The target was acyl carrier protein from Actinomycetota, a small acidic protein that carries growing acyl chains. Its site spanned helices and loops, mixing hydrophobic side chains with carboxylates.

Target sequence: MSQVDRNVVVDVVRNQLADILEIDPSSINEGHSFADDLGADSIALIELVDCLEQEFSQTLPDFQFDDDDLVNLRTVADAVDYIVRAHG

Starting antibody Fv: VH: QVQLVQSGAEVKKPGASVKVSCKASGYDFTRHQIHWVRQAPGQGLEWMGYIIIAIDNMKYAQNFQDRVTMTRDTSISTAYMELSRLRSDDTAVYYCARVGDSYYFLWSLAYWGQGTTVTVSS VL: DIVMSQSPSSLSASVGDRVTITCKSSQSNERTKRLDHILAWYQQKPGKSPKLLIYWRTIRASGVPDRFSGSGSGTDFTLTISSLQPEDFATYYCQQDLSFITFGQGTKLEIK

In silico complex, binder last:
């Protein structure tokens, strides 16, 4: 089953990102830019992608972000929407 | 049009400080980072660090960590780089630069100021 | 820290030549191929600010002619100019961004 609750995806992305950045997950909004609002560097973003792939491979086998799509992901919502779209 | 316009050339003595300004226009100044890169005469590009404008957060290159301060004034859309305890080998052109809109995971520097020449001599 | 080594340091070529400039990163982490994408190329003419040519390893920046292309993987990256034009004589820098931005030392491309 590939369908996923968007609110669950939001919570997972927020929690993983908060852990990587060592910040409170409640301070993260979907409209935040990873780099410009949350201060993520390239290594943090690569780590986030790896963690999200590991997490969501449990609900969609072999889930991966396409590398060419990564260059266009700017905000938390972009990542959430990508994951939701992949499940639907 | 994105524009970065820097302050004019400076001549300084060893031990002094210099503060270079970078005035941004043509975009929302708070939605992007400003990077600083210098180039000594006849040499390559040397990254000094960046400031994340929205959250006033900075990362400095290791060899500048104890001498550089990057600040901003959002009311006039201006970023600043101050380098202290100047030495003669700090003589260089100092550039401010902004990342491009489509490169948010990459710190690819699409927009550059015109450069500010800083000369440090006895 | 990552060191980016370019070769050659300088190069003489004629209009119409195919030119290849290489950039080697001191760090390869085979954990993820995503590190291969975090590479850019810049062109700089004397007295001018650098100009972004290539980002994300292979994507041409806006307005960059299609004779410029980027490639590579692992630690070895290449900028190719397929048919050199008079305006292409400049210094070229590679750049990687892994927490810190690191530039290669530059490759000066001169007219023969």
């Amino acid at each position: 089953m590939s369908q996923v609750d968007r609110n669950v995806v939001v919570d997972v992305v927020r929690n993983q990102l908060a852990d990587i950045l060592e910040i409170d997950p409640s301070s993260i909004n979907e409209g935040h830019s990873f780099a410009d609002d949350l201060g993520a560097d390239s290594i943090a973003l690569i780590e986030l992608v790896d963690c999200l792939e590991q997490e969501f491979s449990q609900t969609l086998p072999d889930f991966q972000f396409d590398d060419d799509d990564l260059v266009n992901l700017r905000t938390v919502a972009d990542a959430v929407d990508y994951i939701v779209r992949a499940h639907g | 049009q994105v524009q970065l316009v820097q302050s004019g050339a400076e001549v300084k003595k060893p031990g002094a400080s210099v503060k270079v300004s970078c005035k941004a226009s043509g975009y929302d100044f708070t939605r992007h980072q400003i990077h600083w890169v210098r180039q000594a005469p006849g040499q390559g590009l040397e990254w000094m660090g960046y400031i994340i404008i929205a959250i006033d957060n900075m990362k400095y290159a290791q060899n500048f960590q104890d001498r550089v301060t990057m600040t901003r004034d959002t009311s006039i859309s201006t970023a600043y780089m101050e380098l202290s305890r100047l030495r003669s080998d700090d003589t260089a052109v100092y550039y401010c630069a902004r990342v491009g809109d489509s490169y948010y995971f990459l710190w690819s520097l699409a927009y550059w100021g015109q450069g500010t020449t800083v000369t440090v001599s006895s | 820290d990552i060191v980016m080594s370019q070769s050659p340091s300088s190069l003489s070529a004629s209009v119409g030549d195919r030119v290849t400039i290489t950039c080697k990163s001191s760090q390869s982490n085979e954990r993820t191929k995503r590190l291969d994408h975090i590479l850019a190329w810049y062109q700089q003419k004397p007295g001018k600010s650098p100009k972004l040519l290539i980002y994300w390893r292979t994507i041409r920046a806006s307005g960059v002619p299609d004779r410029f292309s980027g490639s590579g993987s692992g630690t070895d990256f290449t900028l190719t100019i397929s048919s050199l034009q008079p305006e292409d004589f400049a210094t070229y820098y590679c750049q990687q961004d892994l927490s810190f931005i690191t530039f290669g030392q530059g490759t000066k491309l001169e007219i023969k």

Binder residues carry VH or VL and are numbered sequentially along each chain; residues without a prefix are the target's. Every structure and every verdict on binding was computed, not measured.

## Variant 1

VL R34Y replaced an arginine salt-bridged to D50, E53 and D67. It came with VL I38L, VL W56T and VL D97H, at positions touching I46, the D67/L70/V71 patch and S42, respectively. Predicted affinity was far lower. No reliable pose emerged, though losing three salt bridges plausibly contributed.

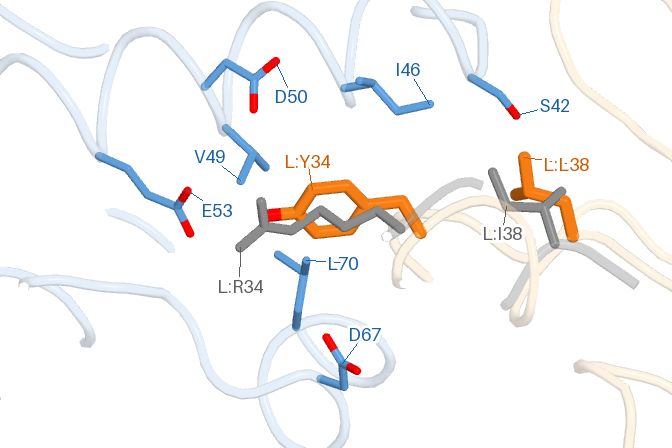
VL R34Y and VL I38L, with old side chains gray, new ones orange, and target residues including I46, D50, E53 and D67 blue. The close-ups each come from a single predicted structure, whose polar contacts are dashed; the text follows the consensus of the predictions, so the two can differ.

## Variant 2

VH Y104H changed a ring lying against R74, VL T32N a residue grazing I46 and D50, and VL I38F one resting on I46. Computed binding went up, making this the running best. VH H104 hydrogen-bonded to R74 and VL N32 to D50, while VL F38 covered S42 and I46. Added polar bonds and broader packing may both have helped.

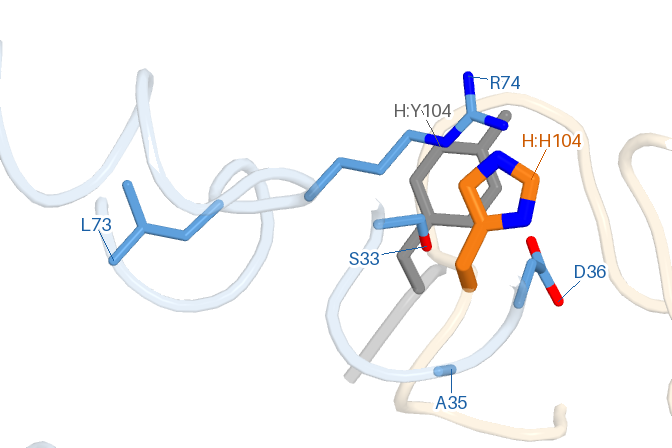
VH Y104H near D36, L73 and R74.

## Variant 3

VH F105Y altered a ring nestled among L45, L70, V71 and L73. VH H32F and VH I52L sat by D36, and VH I55H by D37. The combination was predicted to be very damaging. VH Y105 and VH H55 gained hydrogen bonds, but the VH K59 salt bridge to D41 disappeared, perhaps outweighing them.

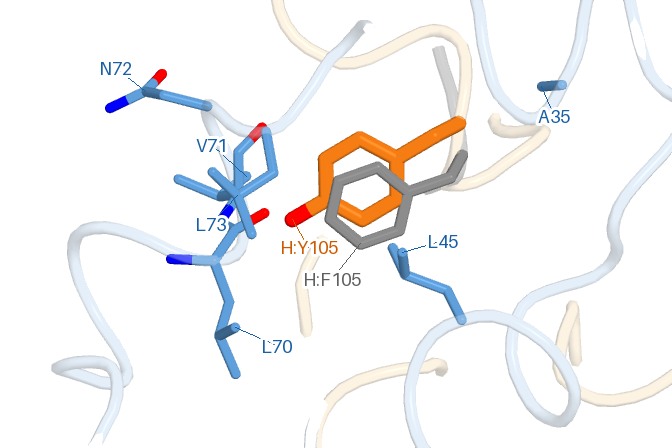
VH F105Y among L45, L70, V71 and L73.

## Variant 4

VL R34N removed the triply salt-bridged arginine, and VL H37R replaced a hydrogen-bond partner of D67. VH I55N and VH W107Y changed neighbors of D37 and D41. This was a much poorer predicted binder. VL R37 paired with D67, but VL N34 touched only I46; one new salt bridge probably could not replace three.

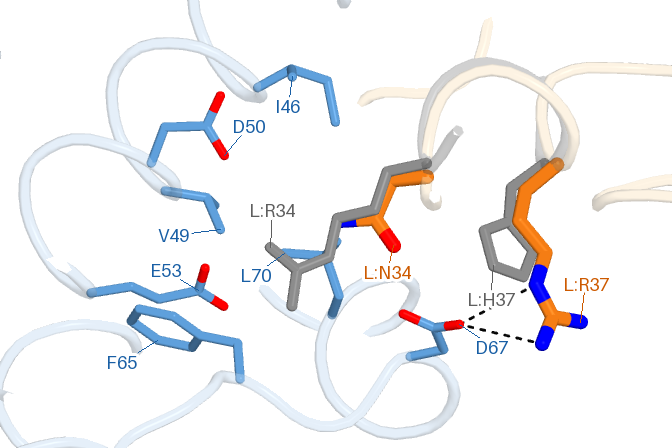
VL R34N and VL H37R facing D50, E53 and D67.

## Variant 5

VH H32Y, VH Q33A and VH I52L changed residues around D36, while VL D97S changed one whose backbone bonded to S42. Computed binding fell sharply. That bond survived and contact with D36 grew, but VH K59 and VL S99 both released D41, a possible cause.

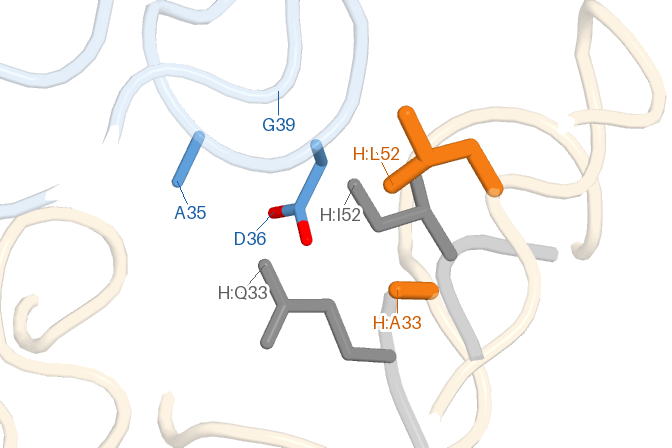
VH I52L and VH Q33A beside A35, D36 and G39.

## Variant 6

VH R31N removed a positive charge near R74. VH A54V changed a residue skimming D36 and D37, and VH S102G and VH L106G two skimming V71. Predicted affinity was lower. Although the like-charge pairing was gone and VH V54 met D37, the two glycines may have loosened CDR-H3.

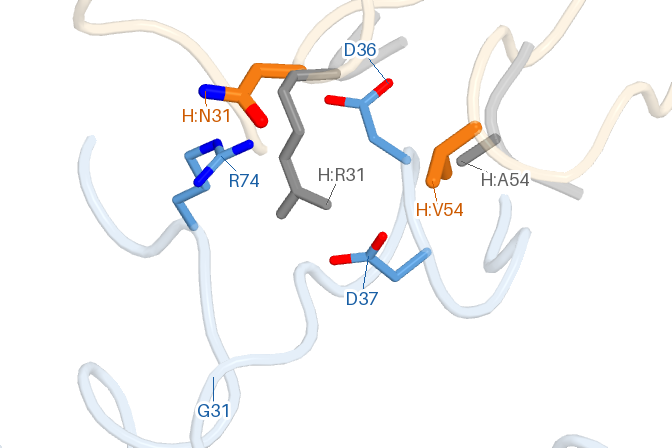
VH R31N and VH A54V near D36, D37 and R74.

## Variant 7

VH H104Q replaced the partner of R74, VH F105R the ring on the leucine-rich patch, and VL L98I a contact with S42 and I43. By the model, the variant was less likely to bind. VH Q104 lost R74 and VH R105 turned toward A35 and D41, suggesting that a charge suited the greasy patch poorly.

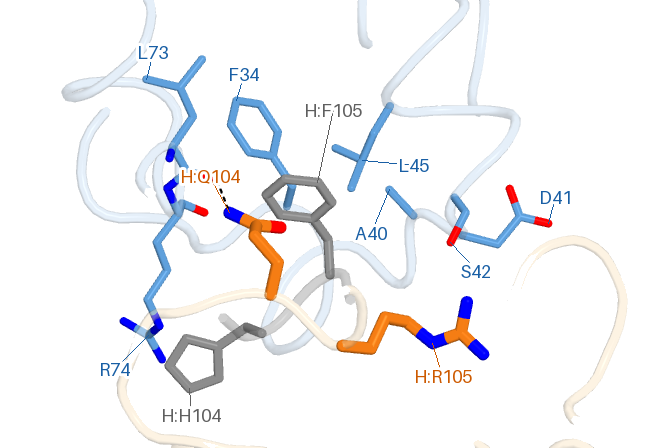
VH F105R and VH H104Q with D41, L45, L73 and R74.

## Variant 8

VL R34Y and VL N32S altered two partners of D50, while VH Q33A and VH Y103F altered marginal contacts with D36 and V71. The set was predicted to be severely damaging. The binder could not be placed confidently, possibly because neutral tyrosine cannot balance clustered carboxylates.

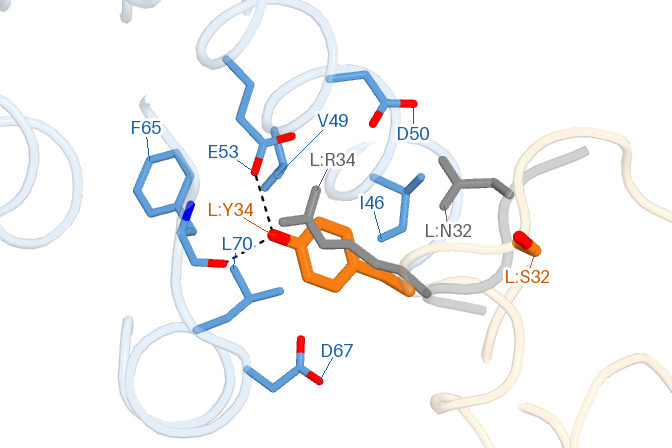
VL R34Y and VL N32S beside I46, D50, E53 and D67.

## Variant 9

VL W56K replaced a tryptophan that covered L70 and V71 and bonded to the D67 backbone. VH H32R lay near D36, and VL S99L removed a hydrogen bond to D41. Computed binding dropped steeply. With no dependable pose, loss of the broad indole surface was only a candidate explanation.

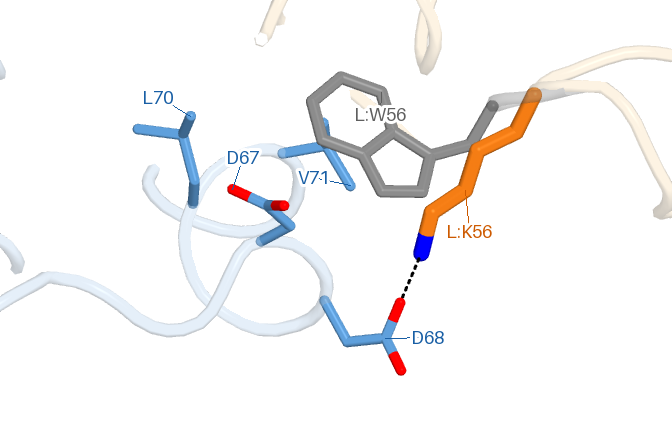
VL W56K near D67, L70 and V71.

## Variant 10

VL F38G removed the ring over S42 and I46, and VL N32T changed a D50 partner. VH Q33F and VH L106V replaced residues brushing D36 and V71. The model made binding far less likely. The pose was uncertain, so contacts could not explain why.

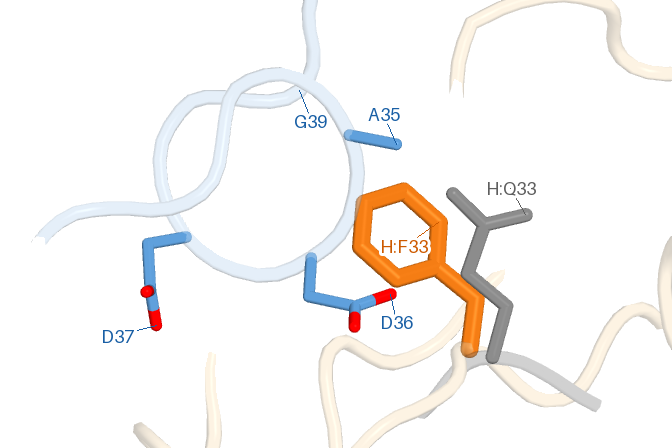
VH Q33F beside A35, D36, D37 and G39.

## Variant 11

VH F105D and VL W56R put charges in place of both rings on L70 and V71. They came with VH R31Y near R74 and VL L98K on I43. Predicted affinity was much lower. VL K98 kept I43, but VH D105 made no lasting contact and VL R56 retained only V71. Lost hydrophobic packing was a likely cost.

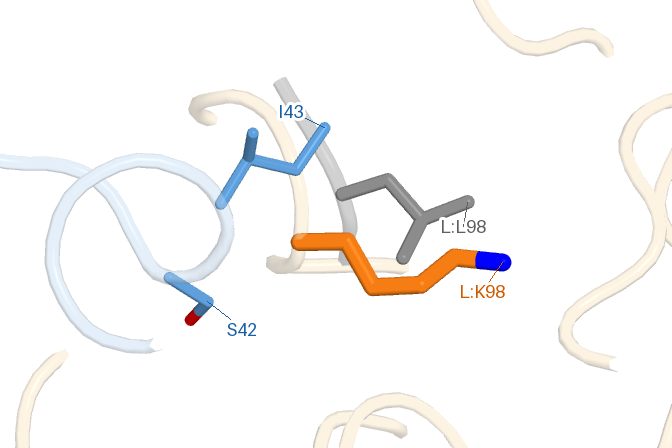
VL L98K beside S42 and I43.

## Variant 12

VH F105I and VL W56H shrank the same two aromatics, alongside VH H104Q on R74 and VH L106D near V71. A far poorer predicted binder resulted. VH I105 kept most of its patch, but VL H56 lost D67 and L70. Reduced coverage and an added carboxylate near an acidic target may both have hurt.

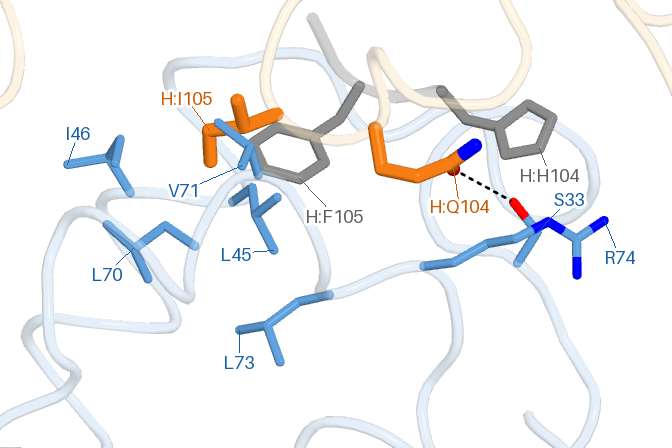
VH F105I and VH H104Q with L45, L70, V71 and R74.

## Variant 13

VL R34Y again replaced the arginine among the carboxylates, now with VH S102I and VH L106R, both at the fringe of V71. Computed binding went down greatly. As in the other variants carrying this tyrosine, no trustworthy pose formed, which implicated it without isolating it.

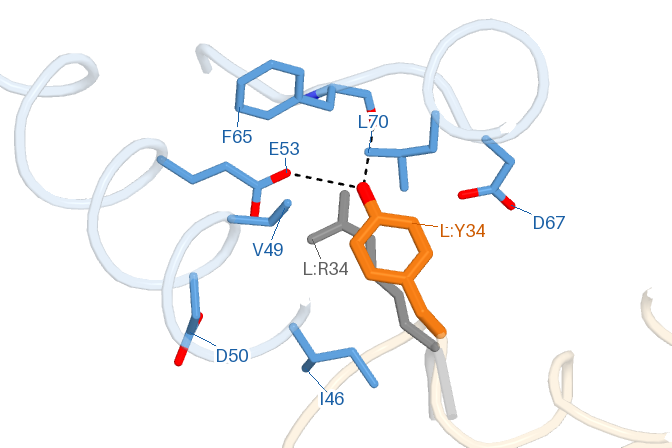
VL R34Y facing D50, E53 and D67.

## Variant 14

VH H104G and VL H37K replaced histidines bonded to R74 and D67, respectively. VH H32Y and VH Y103M changed residues only grazing D36 and V71. The combination was predicted to be advantageous and became the running best.

VH M103 settled onto L45, L70 and L73, and both it and VH G104 formed backbone-to-backbone bonds with V71. VH Y32 lay against R74, and VL K37 salt-bridged D67. Glycine may have let CDR-H3 rearrange, though no substitution was tested alone.

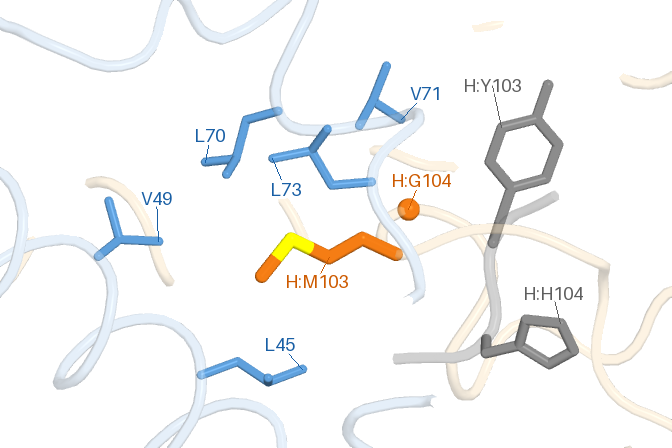
VH H104G and VH Y103M near L45, L70, V71 and L73, with the old binder overlaid on the new pose.

## Variant 15

VH Q33A changed a residue whose backbone bonded to D36; VH D56G and VL F100G removed side chains without stable target contacts. The substitutions were predicted to be tolerated, with binding about level, and were not carried forward. VH A33 kept the bond, which presumably needed no glutamine side chain.

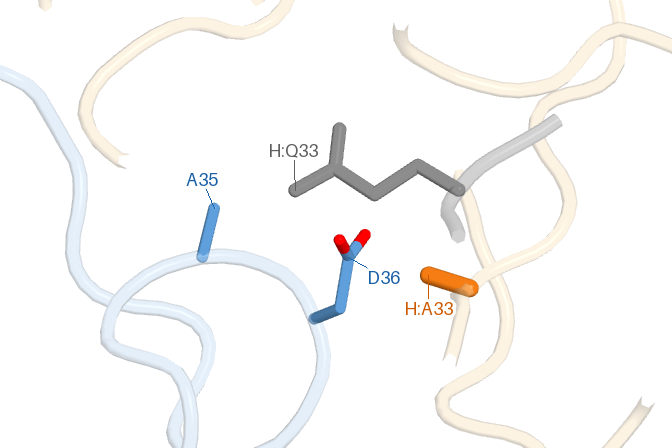
VH Q33A beside A35 and D36.

## Variant 16

VH G104M replaced the glycine bonded to V71, VH Y32N the ring on R74, and VL F38H the ring over S42 and I46. Predicted affinity was lower. VH M104 reached target F34, L45 and L73, and its backbone bond moved to L73. VH N32 lost R74 and VL H38 lost I46, perhaps outweighing the new packing.

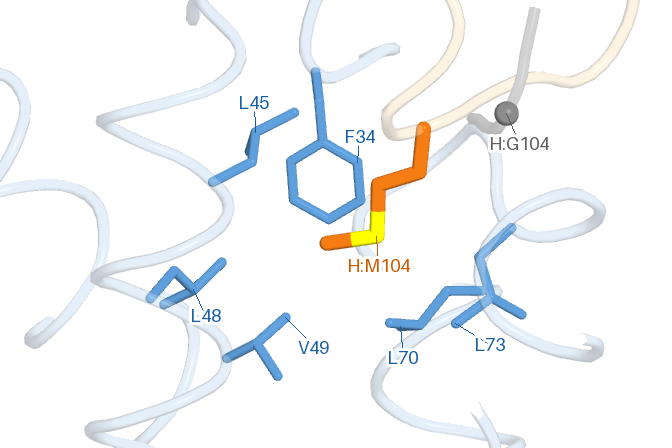
VH G104M near target F34, L45 and L73, with the old binder overlaid on the new pose.

## What the predictions favored

Variant 14 was the best overall and a better predicted binder than the start. It carried VH H32Y, VH Y103M, VH Y104G, VL T32N, VL H37K and VL I38F.

Final sequence: VH: QVQLVQSGAEVKKPGASVKVSCKASGYDFTRYQIHWVRQAPGQGLEWMGYIIIAIDNMKYAQNFQDRVTMTRDTSISTAYMELSRLRSDDTAVYYCARVGDSMGFLWSLAYWGQGTTVTVSS VL: DIVMSQSPSSLSASVGDRVTITCKSSQSNERNKRLDKFLAWYQQKPGKSPKLLIYWRTIRASGVPDRFSGSGSGTDFTLTISSLQPEDFATYYCQQDLSFITFGQGTKLEIK

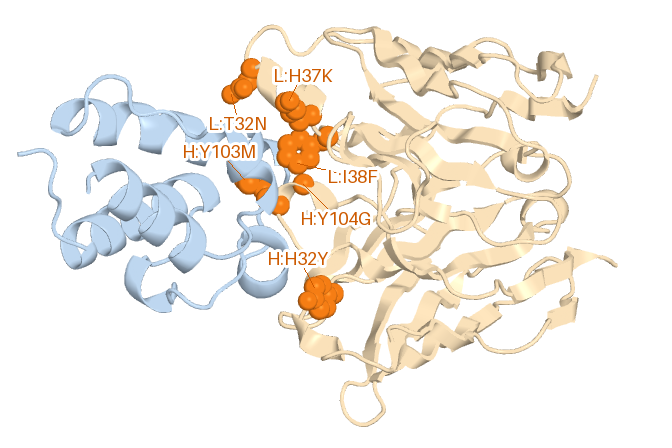
The final complex, with the target pale blue, the binder pale orange, and side chains changed from the start as orange spheres.

Because substitutions came in groups, preferences at single positions were inferences. The predictions favored positive charge against the carboxylates: VL R34 across D50, E53 and D67, VL K37 at D67, and VH K59 at D41, supported by a hydrogen bond from VL N32 to D50. They favored large nonpolar surfaces on the hydrophobic residues: VL W56 on L70 and V71, VL F38 on I46, and a side chain on L45, L70 and L73. That last role passed from VH F105 to VH M103, with the small VH G104 bonding to the V71 backbone.

The predictions disfavored variants that replaced VL R34 or VL W56, put charges on the hydrophobic patch, or gained contacts elsewhere while losing the salt bridge to D41.